# Side-chain swaps in a nanobody against a PadR family regulator

The target is the regulatory protein PadR, a PadR family transcriptional regulator from the Terrabacteria group.

Target sequence: MNTISSDVIRGYIDTIILFLLLNGPSYGYAISKEIREKSDDKYVIKETTLYSAFSRMQKNGYIQSYAGQAENGKKRTYYTITDEGRRHYRDKCEEWVLTKDVIERFITEE

Starting nanobody, numbered sequentially along the chain: QVQLQESGGGLVQAGGSLRLSCAASGYPVSLLFTGWYRQAPGKEREFVAAILKDGTLIYADSVKGRFTISRDNAKNTVYLQMNSLKPEDTAVYYCAATLMLRSRAVLYWGQGTQVTVSS

Predicted structure:
């Protein structure tokens, strides 16, 4: 079973998290779980990497945190994407299109 | 395609109440993220409240205890009950919804409804 190397995915960790937050506020464990599930176990984000990304994106103004309370009464820190975060996500999507086009000209195994 | 129509805004005295409605069409509101944001003059749009698919309620600290978000799936409508209103709650309130597709999310906004709280 192969997982993606952290070096390969490093430039897009924030983008992946922002994508998940487009569907509304979420919290660390839920985000980690969804990353694993949506990547079909090919990427399992480390807890330290995840919270480092939260800190960086809060500092850059891409996300904000809020206290939330689930139906079972459990309190959690929730993160929501900002307008600047949505813009950043779109910019990174455009960057990926270019990146994919460039790299594919040199990788021909199918 | 999702369309969102806000209503219920207006002018109210401090301490008063308003109930905002966000009627969704084109997709069941129960399958979307839905929430409320607001933008005061000269400020960036800020999060107010959200209701998630699983019923989790999330409020900004500034409105917690005064605002209540709810959803009526039969009417395909999300509500924001605003009590104990303050002048600093004055803003244009926007309903937002996100439709998650396989490879992207599509964000929809309503046109906004003005809430003005006089002192």
């Amino acid at each position: 079973m192969n997982t993606i190397s952290s070096d390969v995915i490093r430039g897009y960790i924030d983008t992946i998290i922002l994508f998940l937050l487009l569907n509304g506020p979420s919290y660390g464990y839920a985000i980690s779980k969804e990353i694993r599930e949506k990547s079909d176990d090919k990427y399992v984000i480390k807890e330290t990497t995840l919270y480092s990304a939260f800190s960086r994106m809060q500092k850059n103004g891409y996300i904000q945190s809020y206290a939330g309370q689930a139906e079972n009464g459990k309190k959690r820190t929730y993160y929501t994407i900002t307008d600047e975060g949505r813009r950043h996500y779109r910019d990174k999507c455009e960057e990926w299109v270019l990146t994919k086009d460039v790299i594919e000209r040199f990788i021909t195994e199918e | 395609q999702v369309q969102l129509q806000e209503s219920g805004g207006g002018l109210v005295q401090a301490g008063g109440s308003l109930r905002l409605s966000c009627a969704a069409s084109g997709y069941p509101v129960s399958l979307l993220f839905t929430g409320w944001y607001r933008q005061a003059p000269g400020k960036e749009r800020e999060f107010v409240a959200a209701i998630l698919k699983d019923g989790t309620l999330i409020y900004a600290d500034s409105v917690k205890g005064r605002f209540t978000i709810s959803r009526d799936n039969a009417k395909n409508t999300v509500y924001l009950q605003m009590n104990s209103l303050k002048p600093e709650d004055t803003a244009v309130y926007y309903c937002a919804a996100t439709l998650m597709l396989r490879s992207r999310a599509v964000l929809y906004w309503g046109q906004g409804t003005q809430v003005t709280v006089s002192s």

Every structure and binding outcome described here is a computed prediction, with no measurement behind it.

## Step 1: D54A

Swapping the binder's CDR2 aspartate for alanine gives a design that underperforms the start in silico. A negative charge is removed, but neither version is placed reliably on the target, so contacts cannot explain the loss. The start remains the parent sequence, on which the next swap is made.

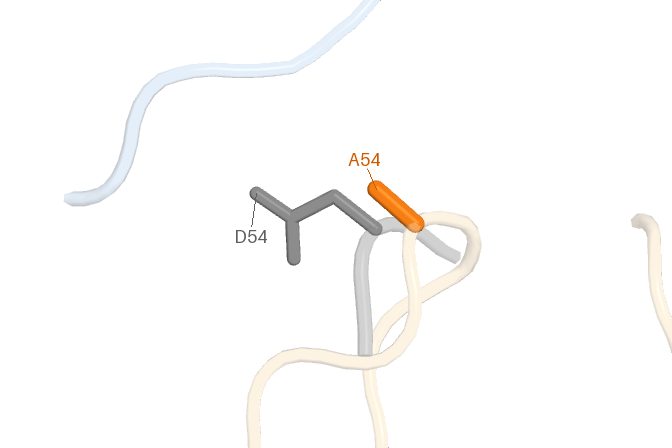
D54A, with the old binder laid onto the new pose, shows the old side chain in gray and the new in orange, while target residues, otherwise blue, are too distant to appear. Here and below, any dashes link polar atoms that lie close in one sampled model; the text follows the consensus of the predictions, so the two can differ.

## Step 2: T56W

With tryptophan replacing T56 in CDR2, the nanobody is expected to be a weaker binder. Its position is uncertain with or without the large ring, and the swap is dropped.

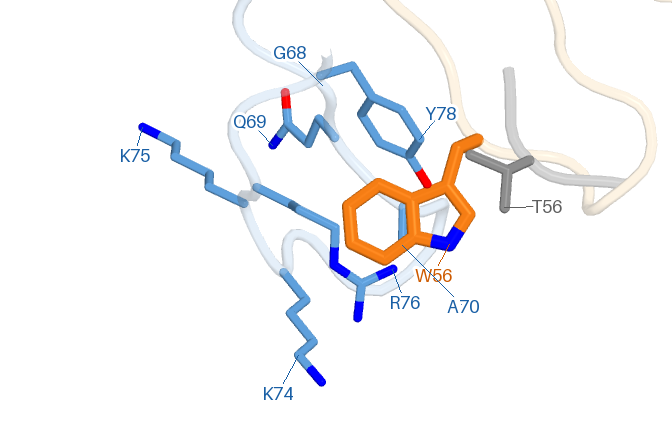
T56W is shown with target residues G68 to A70, K74 to R76, and Y78.

## Step 3: T98V

The CDR3 swap T98V makes the design less likely to bind, by the model. Valine trades threonine's hydroxyl for a methyl group, but there is no trustworthy complex in which to trace the effect. T98 stays.

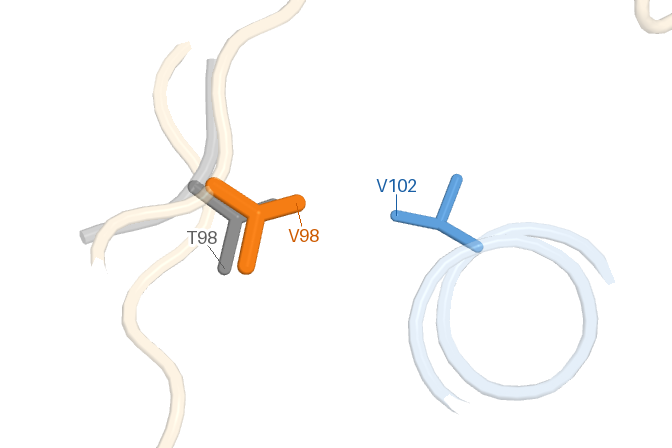
T98V appears near target V102, with the old binder laid onto the new pose.

## Step 4: R104W

R104W, also in CDR3, underperforms in silico. Exchanging a flexible positive side chain for an aromatic one leaves the binding mode unresolved, and the parent sequence is unchanged.

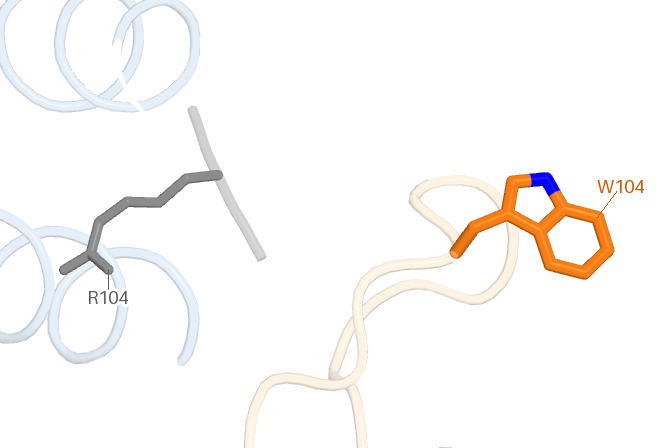
R104W is shown with the old binder laid onto the new pose and no target residue close enough to draw.

## Step 5: A105P

Proline in place of A105 in CDR3 makes the nanobody far more likely to bind, by the model. The alanine version has no dependable placement, whereas this one settles with P105 against target F19, L22 and N23, along a helix.

Proline restricts the backbone and offers a compact nonpolar ring. It may therefore both hold the loop in a useful shape and cover the target's hydrophobic F19 and L22. A105P enters the parent sequence.

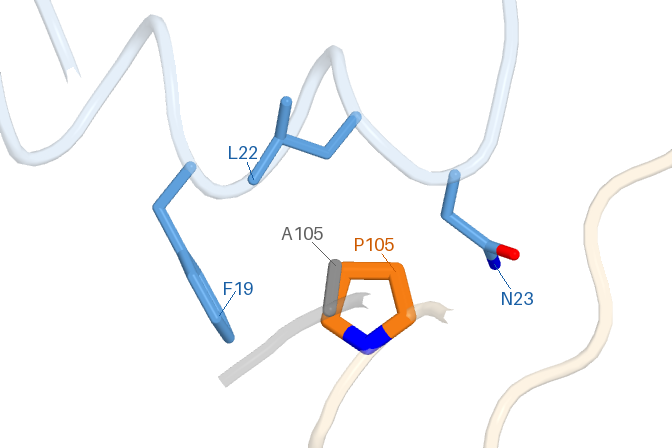
A105P is shown with target F19, L22 and N23.

## Step 6: T98E

Glutamate at CDR3 position 98 is expected to give a much weaker binder. T98 rests against target N23 in the parent sequence, while the variant loses its defined placement. A longer, charged side chain probably fits poorly so close to the target, and the swap is discarded.

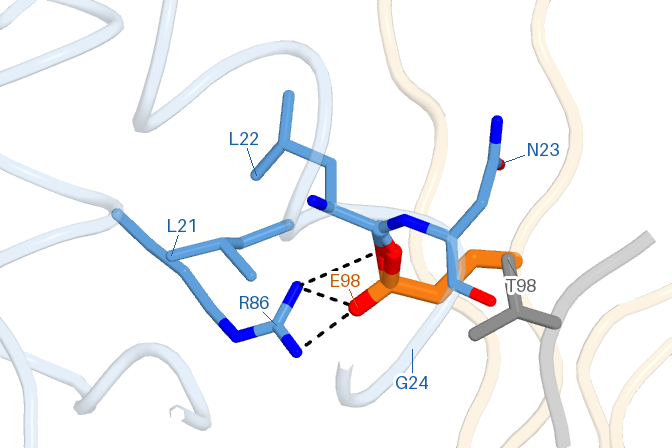
T98E is shown with target L21 to G24 and R86.

## Step 7: I58W

The CDR2 swap I58W underperforms by a wide margin in silico. I58 nestles among target P25, Y66 and Y78, and with tryptophan the complex becomes uncertain. Both side chains are hydrophobic, so bulk or shape is the likely problem. I58 is retained.

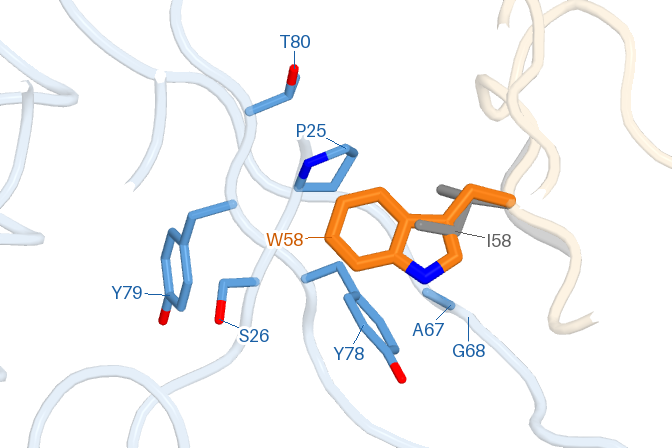
I58W, laid onto the earlier design's pose, appears among target residues including P25, G68 and Y78.

## Step 8: T56H

With histidine at CDR2 position 56, the design is far less likely to bind, by the model. T56 touches target A70 and Y78, but the variant cannot be placed reliably. Those contacts do not reveal why histidine costs so much. Threonine stays.

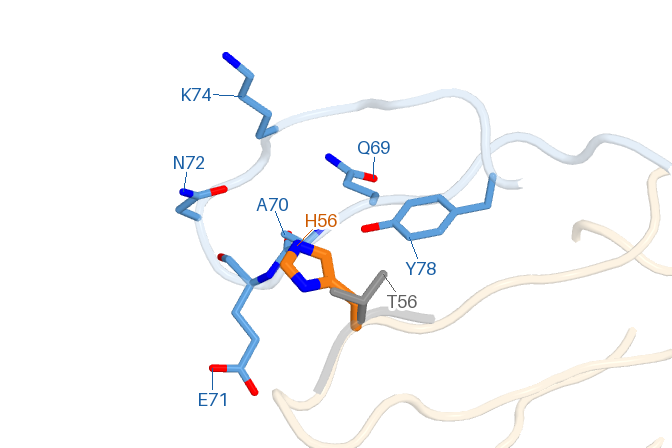
T56H, laid onto the earlier design's pose, is shown with target Q69 to N72, K74 and Y78.

## Step 9: I58E

A much weaker binder is expected when glutamate replaces I58. Isoleucine's contacts with target P25, Y66 and Y78 give way to an unresolved complex, plausibly because burying a charge among these rings is costly. The parent sequence stands.

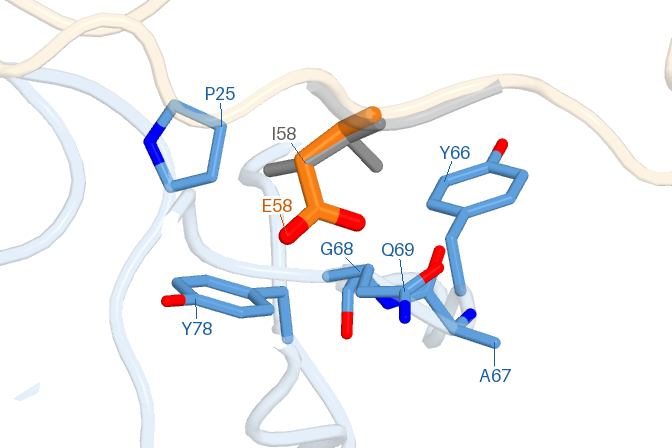
I58E, laid onto the earlier design's pose, is shown with target P25, Y66 to Q69, and Y78.

## Step 10: F33N

F33N, in CDR1, outperforms the parent sequence in silico. Phenylalanine lies against target G24 and P25, whereas asparagine forms a hydrogen bond to the backbone of target N23. Elsewhere, binder T98 gains hydrogen bonds to the backbone and side chain of that same N23, and binder T56 reaches target Q69.

Where a helix ends in a loop, backbone groups are often free to take partners. A small polar side chain may suit this spot while also letting its neighbors settle closer. F33N is carried forward.

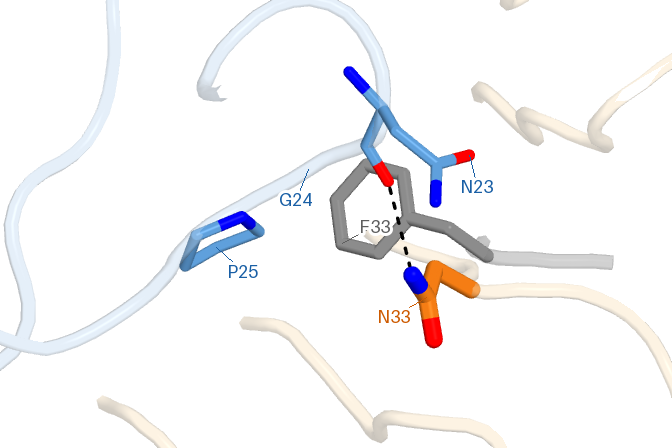
F33N is shown with target N23, G24 and P25.

## Step 11: L107E

Swapping CDR3 residue L107 for glutamate is expected to yield a stronger binder. Leucine already leans on target R86, and glutamate keeps that contact while adding a salt bridge.

Binder R45 also ends up near the target's R86, a potentially repulsive pairing. The new acid appears to more than compensate, and L107E joins the parent sequence.

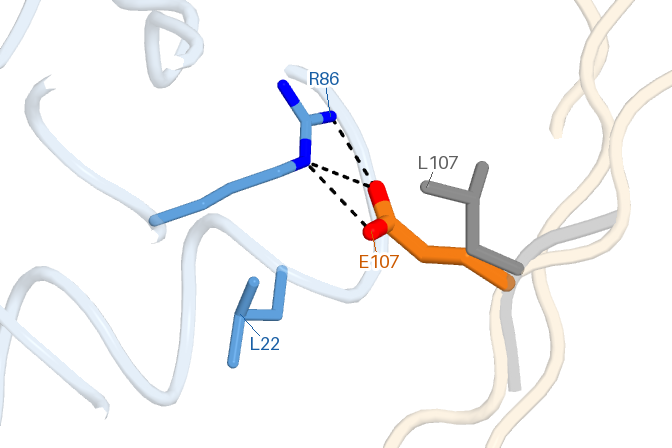
L107E is shown with target L22 and R86.

## Step 12: T98S

Serine at CDR3 position 98 makes the design more likely to bind, by the model. In the parent sequence, T98 touches target N23 and hydrogen-bonds to its backbone. S98 does the same and also bonds to the target's N23 side chain and G24 backbone. The backbone of binder L99 gains a hydrogen bond to target N23, and binder E107 now meets target L22.

Removing the methyl group may give the hydroxyl room to orient well. This reading also fits the losses with valine and glutamate, which are larger than serine and lack its hydroxyl. T98S is kept.

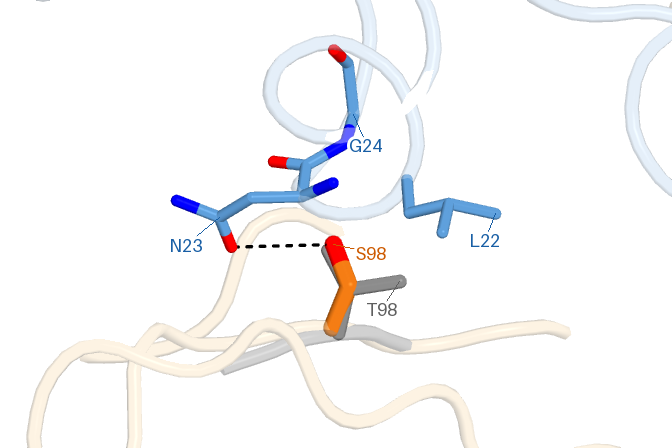
T98S is shown with target L22, N23 and G24.

## Step 13: I58E

Made on the updated parent sequence, I58E again underperforms heavily in silico. Isoleucine here contacts target P25, Y66, G68 and Y78, and the glutamate variant has no reliable placement. The gains elsewhere apparently cannot offset a charge in this patch, so I58 remains.

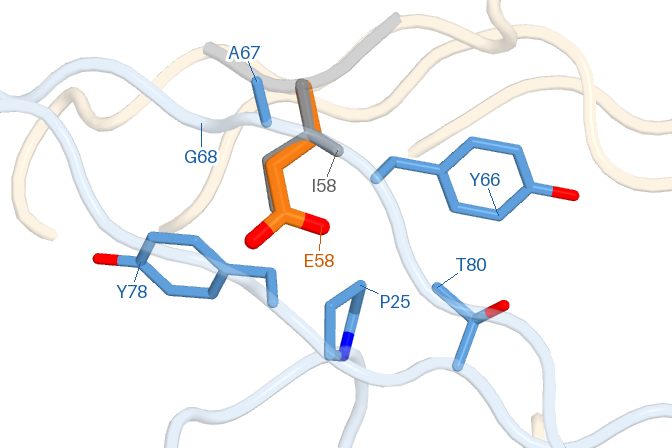
I58E, laid onto the earlier design's pose, is shown with target P25, Y66 to G68, Y78 and T80.

## Step 14: G55E

The CDR2 swap G55E leaves the nanobody about as likely to bind, by the model. Glycine only grazes target Q69 and E71, and glutamate brings its negative charge near that of E71. Any repulsion seems to matter little, perhaps because water screens it at the interface's edge. The swap is not adopted.

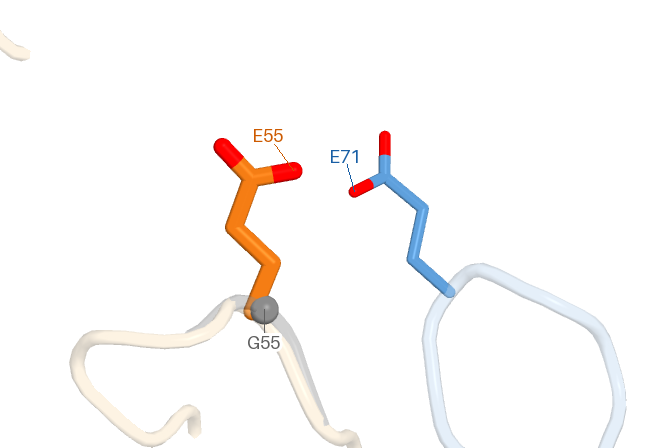
G55E is shown with target E71.

## Step 15: I58F

With phenylalanine at position 58, the nanobody is expected to be a far weaker binder. The fit of I58 against target P25, Y66, G68 and Y78 is replaced by an uncertain complex. Alongside tryptophan and glutamate, this suggests that the site needs a side chain that is both nonpolar and compact. Isoleucine stays.

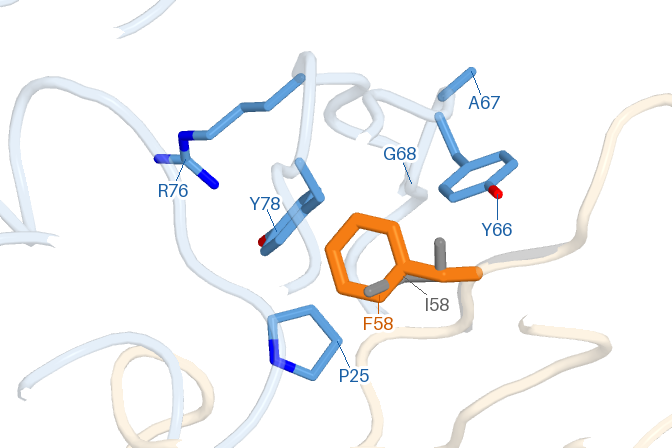
I58F, laid onto the earlier design's pose, is shown with target P25, Y66 to G68, R76 and Y78.

## Step 16: D54N

D54N, in CDR2, performs on a par with the parent sequence in silico. Aspartate and asparagine each just brush target E71, so the charge here probably counts for little. Binder I58 loses its contact with target Y66 without an evident net cost. D54 is retained.

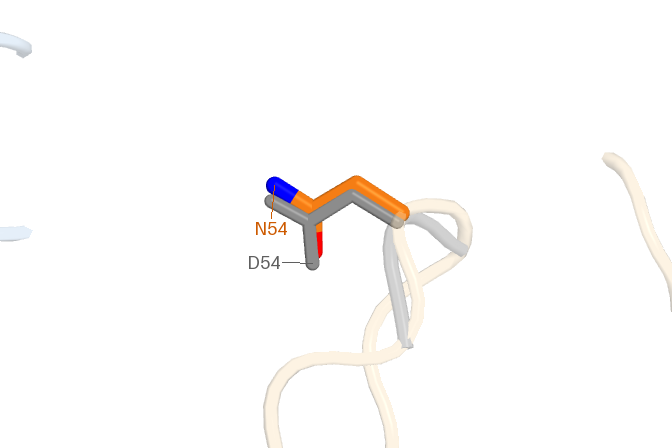
D54N is shown with no target residue near enough to draw.

## Step 17: T56W

On the current parent sequence, T56W is expected to give neither a stronger nor a weaker binder. Threonine contacts target Q69, A70 and Y78. Tryptophan keeps these and spreads onto target G68, K74, K75 and R76, while binder I58 loses its contact with G68.

The wider footprint may simply trade one contact for others of little value. Since tryptophan is tolerated here, size alone is unlikely to explain the earlier loss with histidine. The swap is left out.

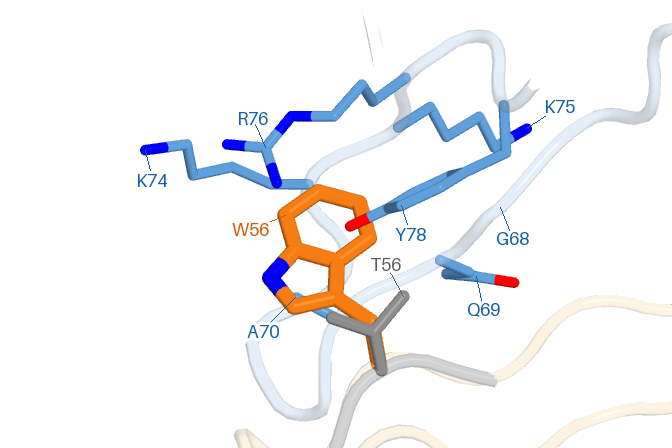
T56W is shown with target G68 to A70, K74 to R76, and Y78.

## The design with F33N, T98S, A105P and L107E

The highest-ranked design combines these four swaps. It far outperforms the start in silico, and its interface is predicted with confidence.

Final sequence: QVQLQESGGGLVQAGGSLRLSCAASGYPVSLLNTGWYRQAPGKEREFVAAILKDGTLIYADSVKGRFTISRDNAKNTVYLQMNSLKPEDTAVYYCAASLMLRSRPVEYWGQGTQVTVSS

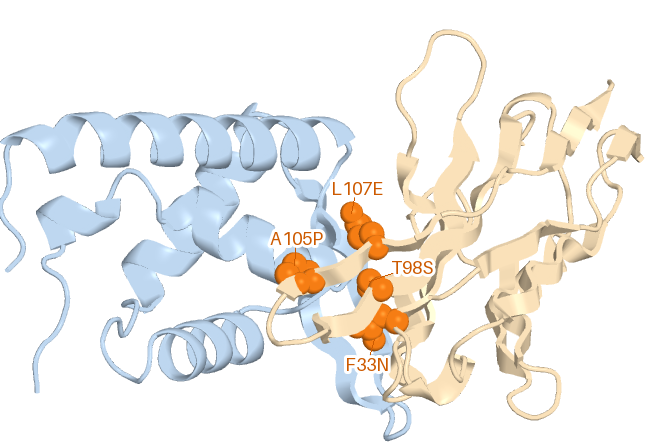
The whole complex has the target in pale blue, the binder in pale orange, and the side chains from F33N, T98S, A105P and L107E as orange spheres.

## What this target wants from a binder

Along the target helix bearing F19, L22 and N23, the predictions favor proline at binder position 105, with binder M100 covering target L20 and N23. Around the target's N23 and G24 they favor small hydrogen-bonding side chains: asparagine at binder position 33 and serine at 98. Opposite target R86, they prefer glutamate to leucine at binder position 107.

At the target patch of P25, Y66 and Y78, the predictions favor keeping binder I58. Binder F47, L52, T56 and A60 share this surface, and the backbone of binder L57 pairs with that of target Q69. Binder R45 adds a salt bridge to target D83. Of these supporting positions, only 56 is varied, and neither alternative improves on threonine.

The predictions argue against aromatic or acidic residues at binder position 58, glutamate or valine at 98, and histidine at 56. They show no benefit from the swaps at the binder's peripheral positions 54 and 55. Overall, they favor side chains matched to the local shape and polarity over those that merely cover more surface.